# Designing a minibinder against Capnocytophaga PilA

The target is the Tfp pilus assembly protein, major pilin PilA, from Capnocytophaga.

Target sequence: MKRLKRNLHFIFVFLLATACRVSDTSSEATQVVKVEDRYEMTLPNSLTSQNNLYEEASLQYGNGKSELFVAVIDEDRKELNEVLYQVLKDSLHIKNKKAFVKSFGLKDYFSICKKGWAEAKMMRPTDKQITETTINKYPAVVVETTETVNGIGVFYVVAIVETKKTYYQVFTWTLASKKEKNYQQMKDIINSLKEL

Starting binder sequence: MIDLRSLDENNSGSFRARERRALRFIDSVDGFTEVEQKLAIVFFLFGPDFRFPPGNAEFQRLFDRVAALAQEYLRRQ

A model of the two together, with the target as the first chain:
Amino acid sequence: MKRLKRNLHFIFVFLLATACRVSDTSSEATQVVKVEDRYEMTLPNSLTSQNNLYEEASLQYGNGKSELFVAVIDEDRKELNEVLYQVLKDSLHIKNKKAFVKSFGLKDYFSICKKGWAEAKMMRPTDKQITETTINKYPAVVVETTETVNGIGVFYVVAIVETKKTYYQVFTWTLASKKEKNYQQMKDIINSLKEL
Amino acid sequence: MIDLRSLDENNSGSFRARERRALRFIDSVDGFTEVEQKLAIVFFLFGPDFRFPPGNAEFQRLFDRVAALAQEYLRRQ
Repeated sequence: MKRLKRNLHFIFVFLLATACRVSDTSSEATQVVKVEDRYEMTLPNSLTSQNNLYEEASLQYGNGKSELFVAVIDEDRKELNEVLYQVLKDSLHIKNKKAFVKSFGLKDYFSICKKGWAEAKMMRPTDKQITETTINKYPAVVVETTETVNGIGVFYVVAIVETKKTYYQVFTWTLASKKEKNYQQMKDIINSLKEL
Repeated sequence: MIDLRSLDENNSGSFRARERRALRFIDSVDGFTEVEQKLAIVFFLFGPDFRFPPGNAEFQRLFDRVAALAQEYLRRQ
């Protein structure tokens, strides 16, 4: 397993020294990354495509020098609602499928995400770290938190976004020590989500 | 570099990953009834503290038993 080498994350001390010499401009050029015909994100040009961040993600980008990483999970609402209905209909005595499906929303999806994050020991955001908002007029929940993960300080900016068709989990993360340097780009990234 | 797979290979925040883990658990237990399979999915989606509304004591007892099996399965992973 790749994580068995997790202490060998290639963020060598050498990268820290190199980072001290990198010119950081807030107006860095950007690229639009389109995921099939489903959605797009606007990412800094310095990020490149990855395949080792999360297998289930439909978008994975990162930069080892800046230690800034992005992963997006998009989940079809019709498929989710069908599974929820089939597994719960008898035990909850659901008589009206449409009413049940309508009752499931962003807060319920976010609750599922939080449980997974806690079980994975990835993050356990407090209420102060959670903001209900909109992203491009889509209902959203934004989480900003610093966690210690396997002995490593990690800063997260995460958006959980509800559209008509889709739930998105937009993850951005960096080393806790690079929070100040990367924070604005992380905010710009999550706010760039556009459903197609 | 930290990736999300390295942080949790058995539990991500995605619905698809939780459903897939539930199906692997279900396949690991010979003779699960259809009801028990559905309760296993409920466990992987909502966790061990899930509670059915009042009037569902039989489902709650079955869920608690399936959840115990799932927790043991996860401990061995």

All structures and binding effects described here come from computation, not from measurement.

1. What happens when we change lysine 38 to isoleucine in the binder's third helix? The calculation strongly disfavors it, so the starting design remains the reference, our best so far. Lys38 rests against target Val87 and forms a salt bridge with target Asp90. Isoleucine cannot pair with that charge, which may be why the variant has no reliable modelled placement.

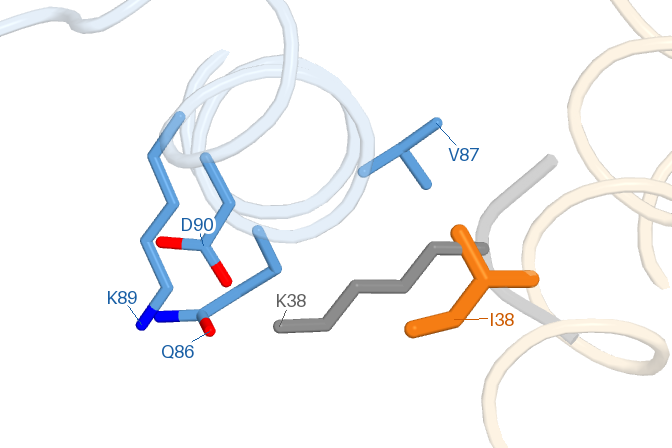
Lysine 38 to isoleucine, with the old side chain gray, the new one orange, and target residues, including Val87 and Asp90, blue. Throughout, dashed lines are the polar contacts of just the one model drawn; only those that persist from model to model count as bonds in the text.

2. What about glycine 13 to lysine, in a binder loop? The predicted effect is neutral, and the reference stays. The backbone hydrogen bond to target Gln169 survives, the binder shifts, and lysine reaches target Tyr54, Ile73, Met122 and Phe171. Placing a charge among these largely nonpolar groups may cancel the benefit of the added packing.

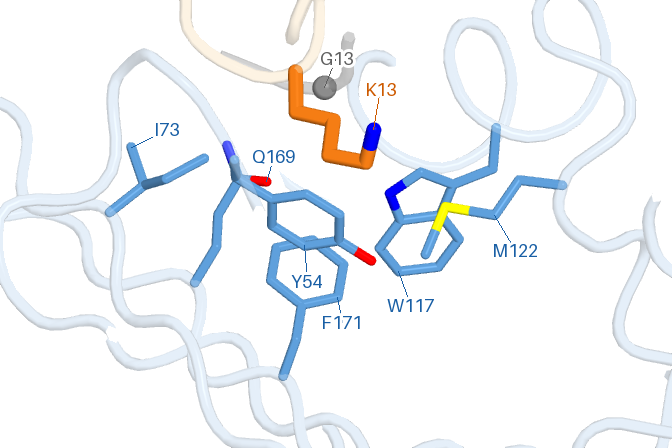
Glycine 13 to lysine, with target Tyr54, Ile73, Met122, Gln169 and Phe171.

3. How does the binder fare with isoleucine 2 to serine, arginine 20 to lysine and phenylalanine 46 to methionine? The set is strongly disfavored by the calculation. In the reference, Ile2 meets target Ile152, Arg20 pairs with target Glu56, and Phe46 lies against target Leu84 and Ile112. The variant cannot be placed with confidence, and we cannot single out a cause.

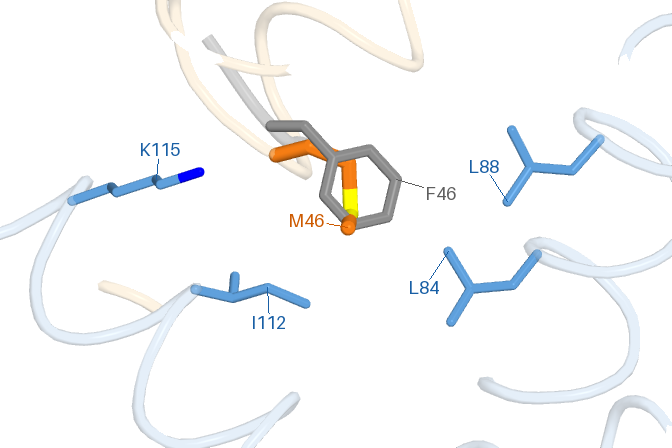
Phenylalanine 46 to methionine, with target Leu84, Leu88, Ile112 and Lys115.

4. What does proline 53 to phenylalanine do in a binder loop? Its predicted effect is negative. Pro53 sits against target Leu92, whereas the variant has no dependable bound arrangement. Phenylalanine is also nonpolar, so proline's compact shape or backbone constraint may be what matters.

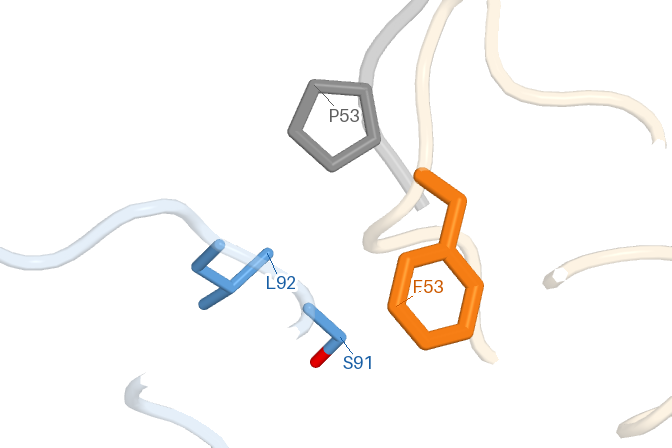
Proline 53 to phenylalanine, overlaid on the earlier design's pose, with target Ser91 and Leu92.

5. And lysine 38 to phenylalanine in the binder? The predicted effect is strongly negative, and no trustworthy complex emerges. Both a branched and an aromatic replacement fare badly, suggesting that nonpolar bulk beside target Val87 cannot replace the salt bridge to target Asp90.

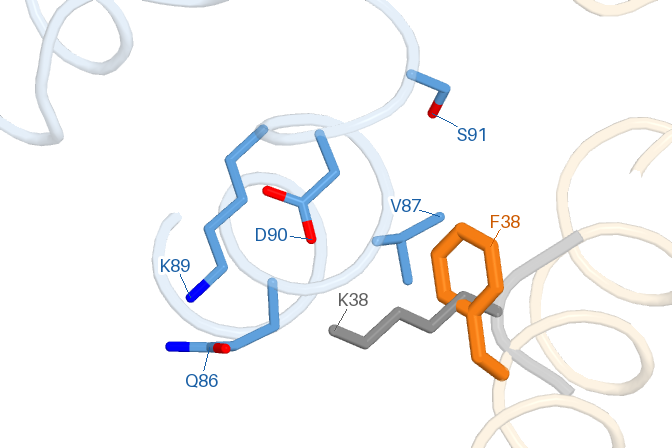
Lysine 38 to phenylalanine, with target Gln86, Val87 and Asp90.

6. What if the binder combines isoleucine 41 to leucine, glycine 47 to arginine and phenylalanine 59 to serine? The calculation disfavors this step. Originally, Ile41 contacts target Val87, Gly47 grazes target Glu119, and Phe59 covers target Asp90 and Ser91. Losing the ring could be costly, but the variant's position is uncertain and the substitutions are not tested separately.

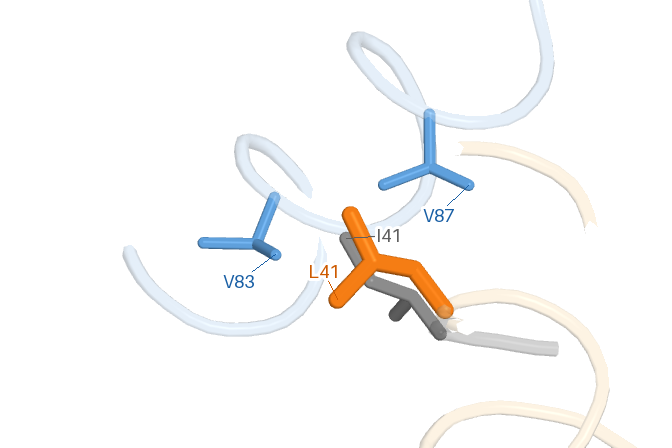
Isoleucine 41 to leucine, with target Val83 and Val87.

7. How does the binder take proline 53 to methionine? This is disfavored by the calculation. A flexible side chain leaves the complex as uncertain as an aromatic one does, supporting the inference that proline shapes the loop against target Leu92.

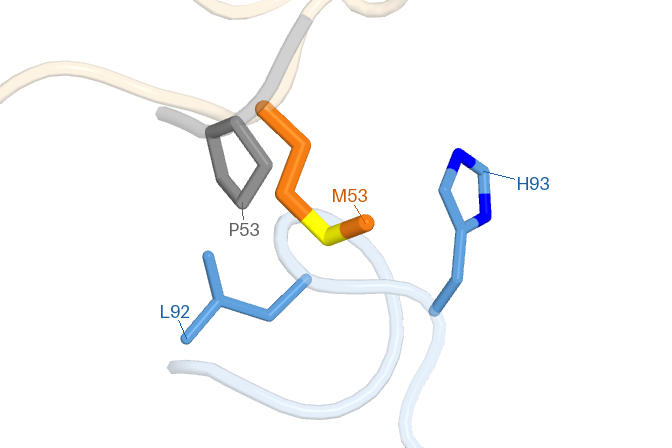
Proline 53 to methionine, with target Leu92 and His93.

8. What about asparagine 56 to isoleucine, further along that binder loop? The predicted effect is negative. Asn56 hydrogen-bonds to target His93, which isoleucine's side chain cannot do. Without a reliable model of the variant, we cannot tell whether the missing bond or the branched bulk is responsible.

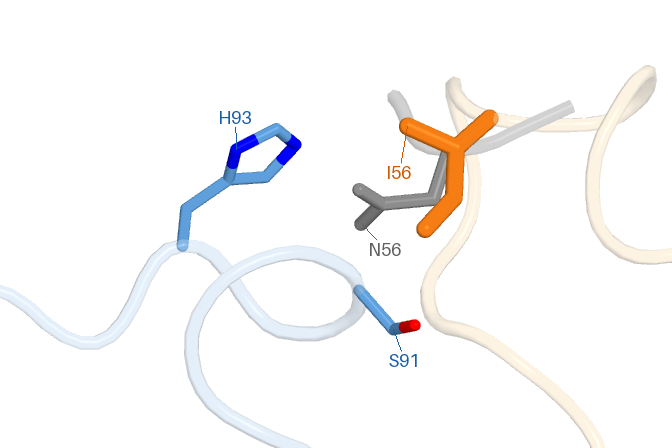
Asparagine 56 to isoleucine, with target Ser91 and His93.

9. What follows from phenylalanine 15 to leucine, arginine 18 to lysine and phenylalanine 50 to arginine in the binder? The calculation strongly disfavors them together. Phe15, in the second helix, nestles against target Glu75, Leu80 and Val83, while binder Arg18 and Phe50 make only glancing contact. That makes Phe15 a plausible suspect, though its role is not isolated and the variant's placement is unresolved.

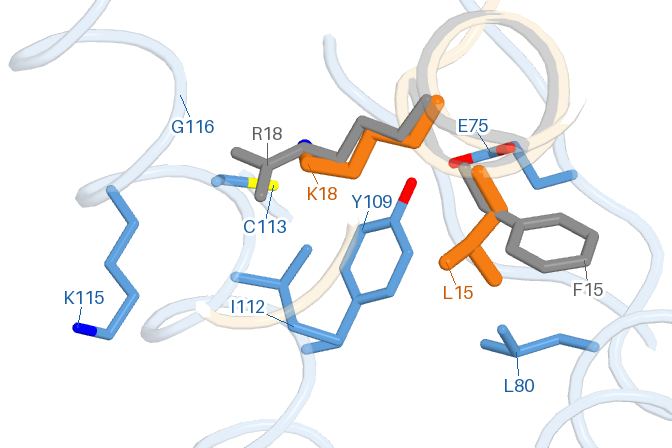
Phenylalanine 15 to leucine and arginine 18 to lysine, overlaid on the earlier design's pose, with target Glu75, Leu80, Ile112 and Lys115.

10. What does glycine 13 to alanine do to the binder? The calculation is essentially indifferent, so the starting design is still the reference. The backbone bond to target Gln169 persists, and binder Ser12 gains a hydrogen bond to target Glu119. As with lysine, this position seems to contribute mainly through its backbone.

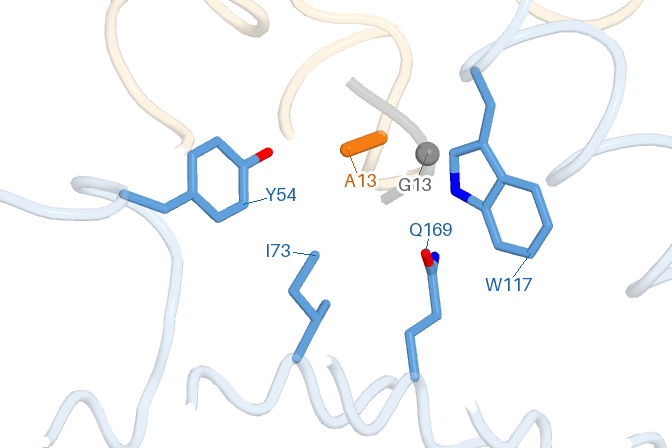
Glycine 13 to alanine, with target Tyr54, Ile73, Trp117 and Gln169.

11. And serine 12 to alanine, in the binder's first helix? The predicted effect is positive, and this variant becomes the reference. Ser12 touches and hydrogen-bonds to target Tyr54, whereas Ala12 only brushes target Gly116 as the binder shifts. The contacts do not explain the gain, though alanine's preference for helices might.

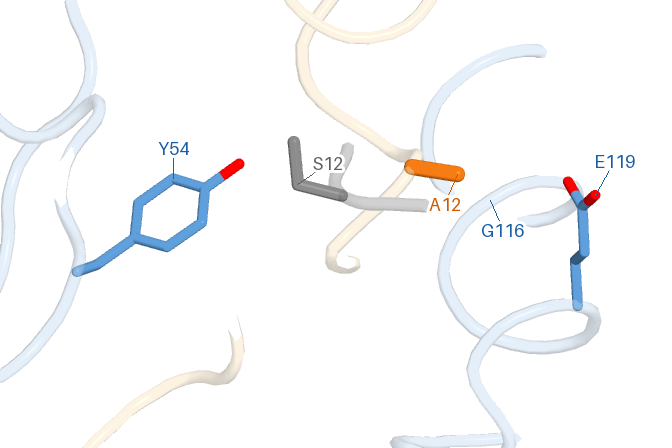
Serine 12 to alanine, with target Tyr54, Gly116 and Glu119.

12. What about asparagine 10 to isoleucine, in the same binder helix? It is strongly favored by the calculation and joins Ala12 in the reference. Asn10 hardly reaches target Ala120, but Ile10 settles against target Tyr54, Met122 and Phe171. The binder shifts, adding hydrogen bonds to target Glu67 and the backbone of target Glu56. A branched hydrocarbon probably suits the aromatic and methionine patch much better than a polar amide does.

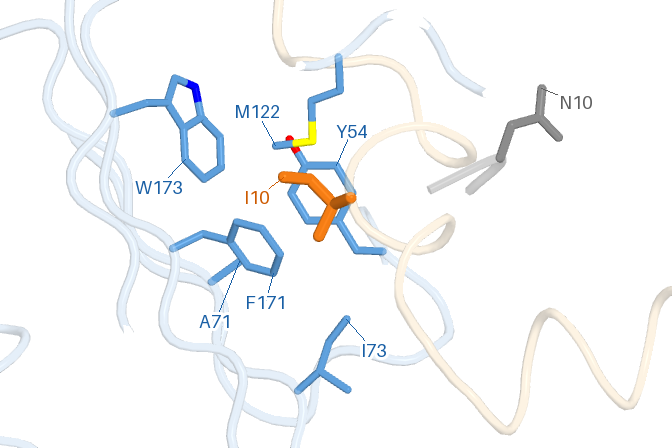
Asparagine 10 to isoleucine, with the old binder overlaid on the new pose beside target Tyr54, Met122 and Phe171.

13. What if we now change the binder's alanine 12 to serine? The predicted effect is negative, so Ala12 stays. Both residues contact target Gly116, and serine adds a hydrogen bond to its backbone. Elsewhere, binder Arg21 loses a salt bridge to target Glu119, and binder Val42 loses its packing against target Leu88. In both backgrounds, serine makes a hydrogen bond and still trails alanine.

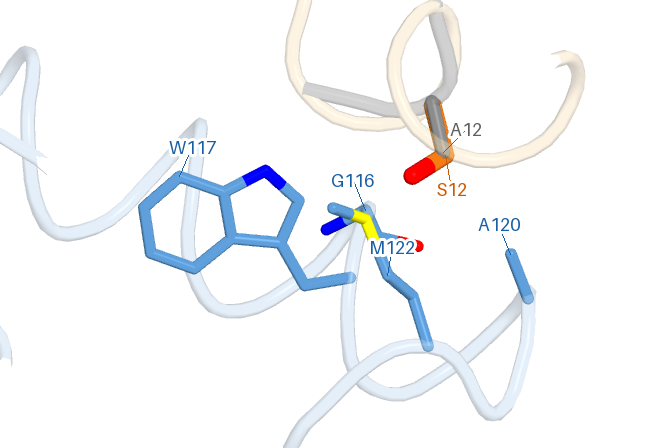
Alanine 12 to serine, with target Gly116, Trp117, Ala120 and Met122.

14. How does phenylalanine 52 to proline play out in a binder loop? The calculation disfavors it, and the reference stands. Phe52 spans target Ser91 and Leu92, while proline keeps only Ser91. The hydrogen bond to target His93 disappears, and binder Lys38 approaches the like-charged target Lys89. Reduced coverage and a reshaped loop may outweigh new packing against target Leu88.

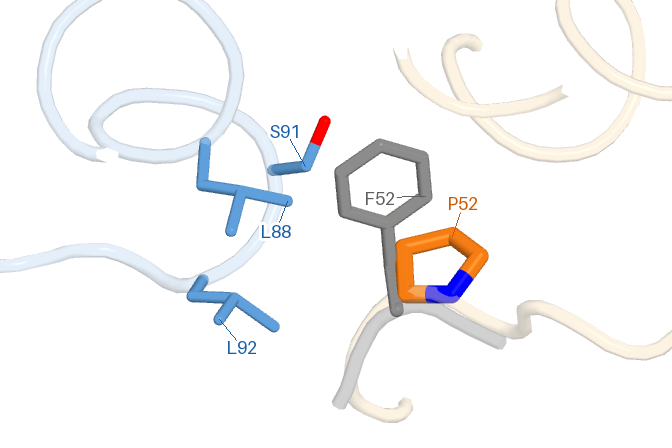
Phenylalanine 52 to proline, with target Leu88, Ser91 and Leu92.

15. What comes of glutamate 9 to aspartate, glutamate 19 to tyrosine and asparagine 56 to alanine in the binder? The predicted effect is positive, and all three enter the reference. Asp9 largely gives up contact with target Met122, Tyr19 keeps contact with target Val83, and Ala56 loses the bond to target His93, which is evidently dispensable here. The binder's N-terminus trades contacts with target Glu67 and Thr174 for target Ile152, Trp173 and Leu175. That rearrangement may help, but no single substitution can take the credit.

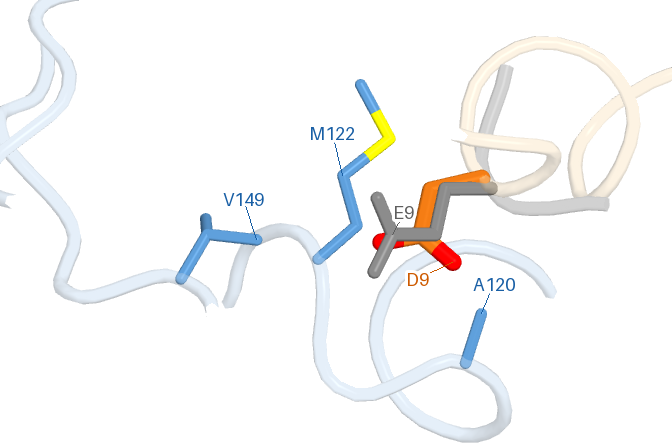
Glutamate 9 to aspartate, with target Ala120, Met122 and Val149.

16. What about valine 42 to threonine, in the binder's third helix? The predicted effect is about nil, and the reference keeps valine. The similarly shaped but more polar threonine only skims target Val87, while binder Phe46 gains contact with target Leu88, perhaps in compensation.

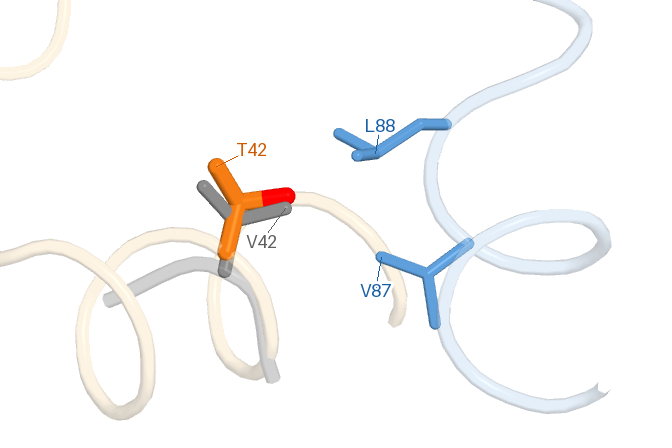
Valine 42 to threonine, with target Val87 and Leu88.

17. How does the binder respond to methionine 1 to arginine, isoleucine 10 to alanine and phenylalanine 46 to tyrosine? The calculation strongly disfavors the combination. Ile10 engages target Tyr54, Ile73, Met122, Phe171 and Trp173, whereas alanine scarcely reaches Tyr54. Arg1 leans on target Glu67, and Tyr46 keeps target Leu84 but exchanges packing against target Ile112 for a backbone bond to target Lys115. Uncovering the nonpolar patch is the likeliest cost, consistent with step 12, although this step does not isolate it.

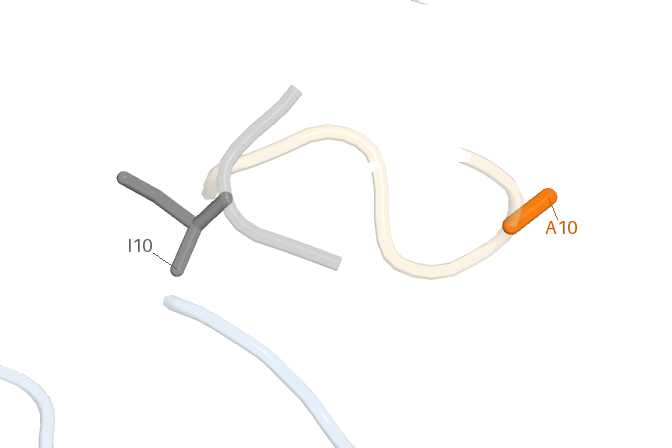
Isoleucine 10 to alanine, with the old binder overlaid on the new pose and no target residue near enough to draw.

The best design is the reference from step 15, strongly favored by the calculation over the start. It carries Asp9, Ile10, Ala12, Tyr19 and Ala56.

Final binder sequence: MIDLRSLDDINAGSFRARYRRALRFIDSVDGFTEVEQKLAIVFFLFGPDFRFPPGAAEFQRLFDRVAALAQEYLRRQ

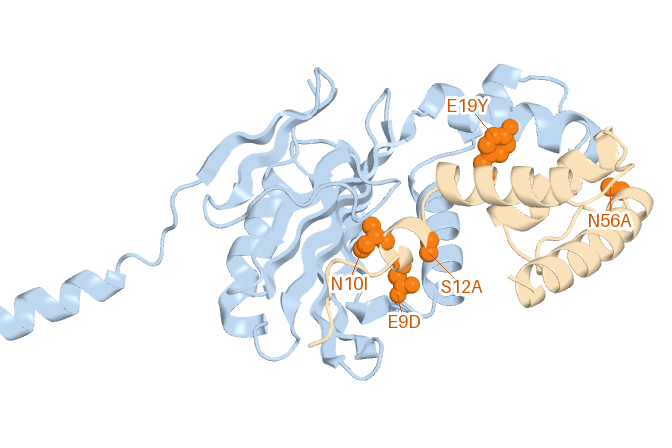
The final complex, with the target pale blue, the binder pale orange, and side chains that differ from the start as orange spheres.

What, then, does this target want? Above all, the predictions favor a substantial nonpolar side chain, here isoleucine, at binder position 10, against target Tyr54, Met122 and Phe171. They prefer alanine to serine at binder position 12, and lysine to nonpolar residues at 38, opposite target Asp90. They also favor keeping binder Phe52 and Pro53 beside target Ser91 and Leu92.

Other modelled contacts are not tested individually. The binder's nonpolar Leu4, Phe15 and Phe46 cover hydrophobic patches, while its positively charged Arg16 and Arg20 pair with target Glu56. Binder positions 13 and 42 tolerate the substitutions tried, without gain. The predictions argue against isoleucine at binder position 56, against replacing the loop proline at 53, and against assuming that an added hydrogen bond or contact must improve a design.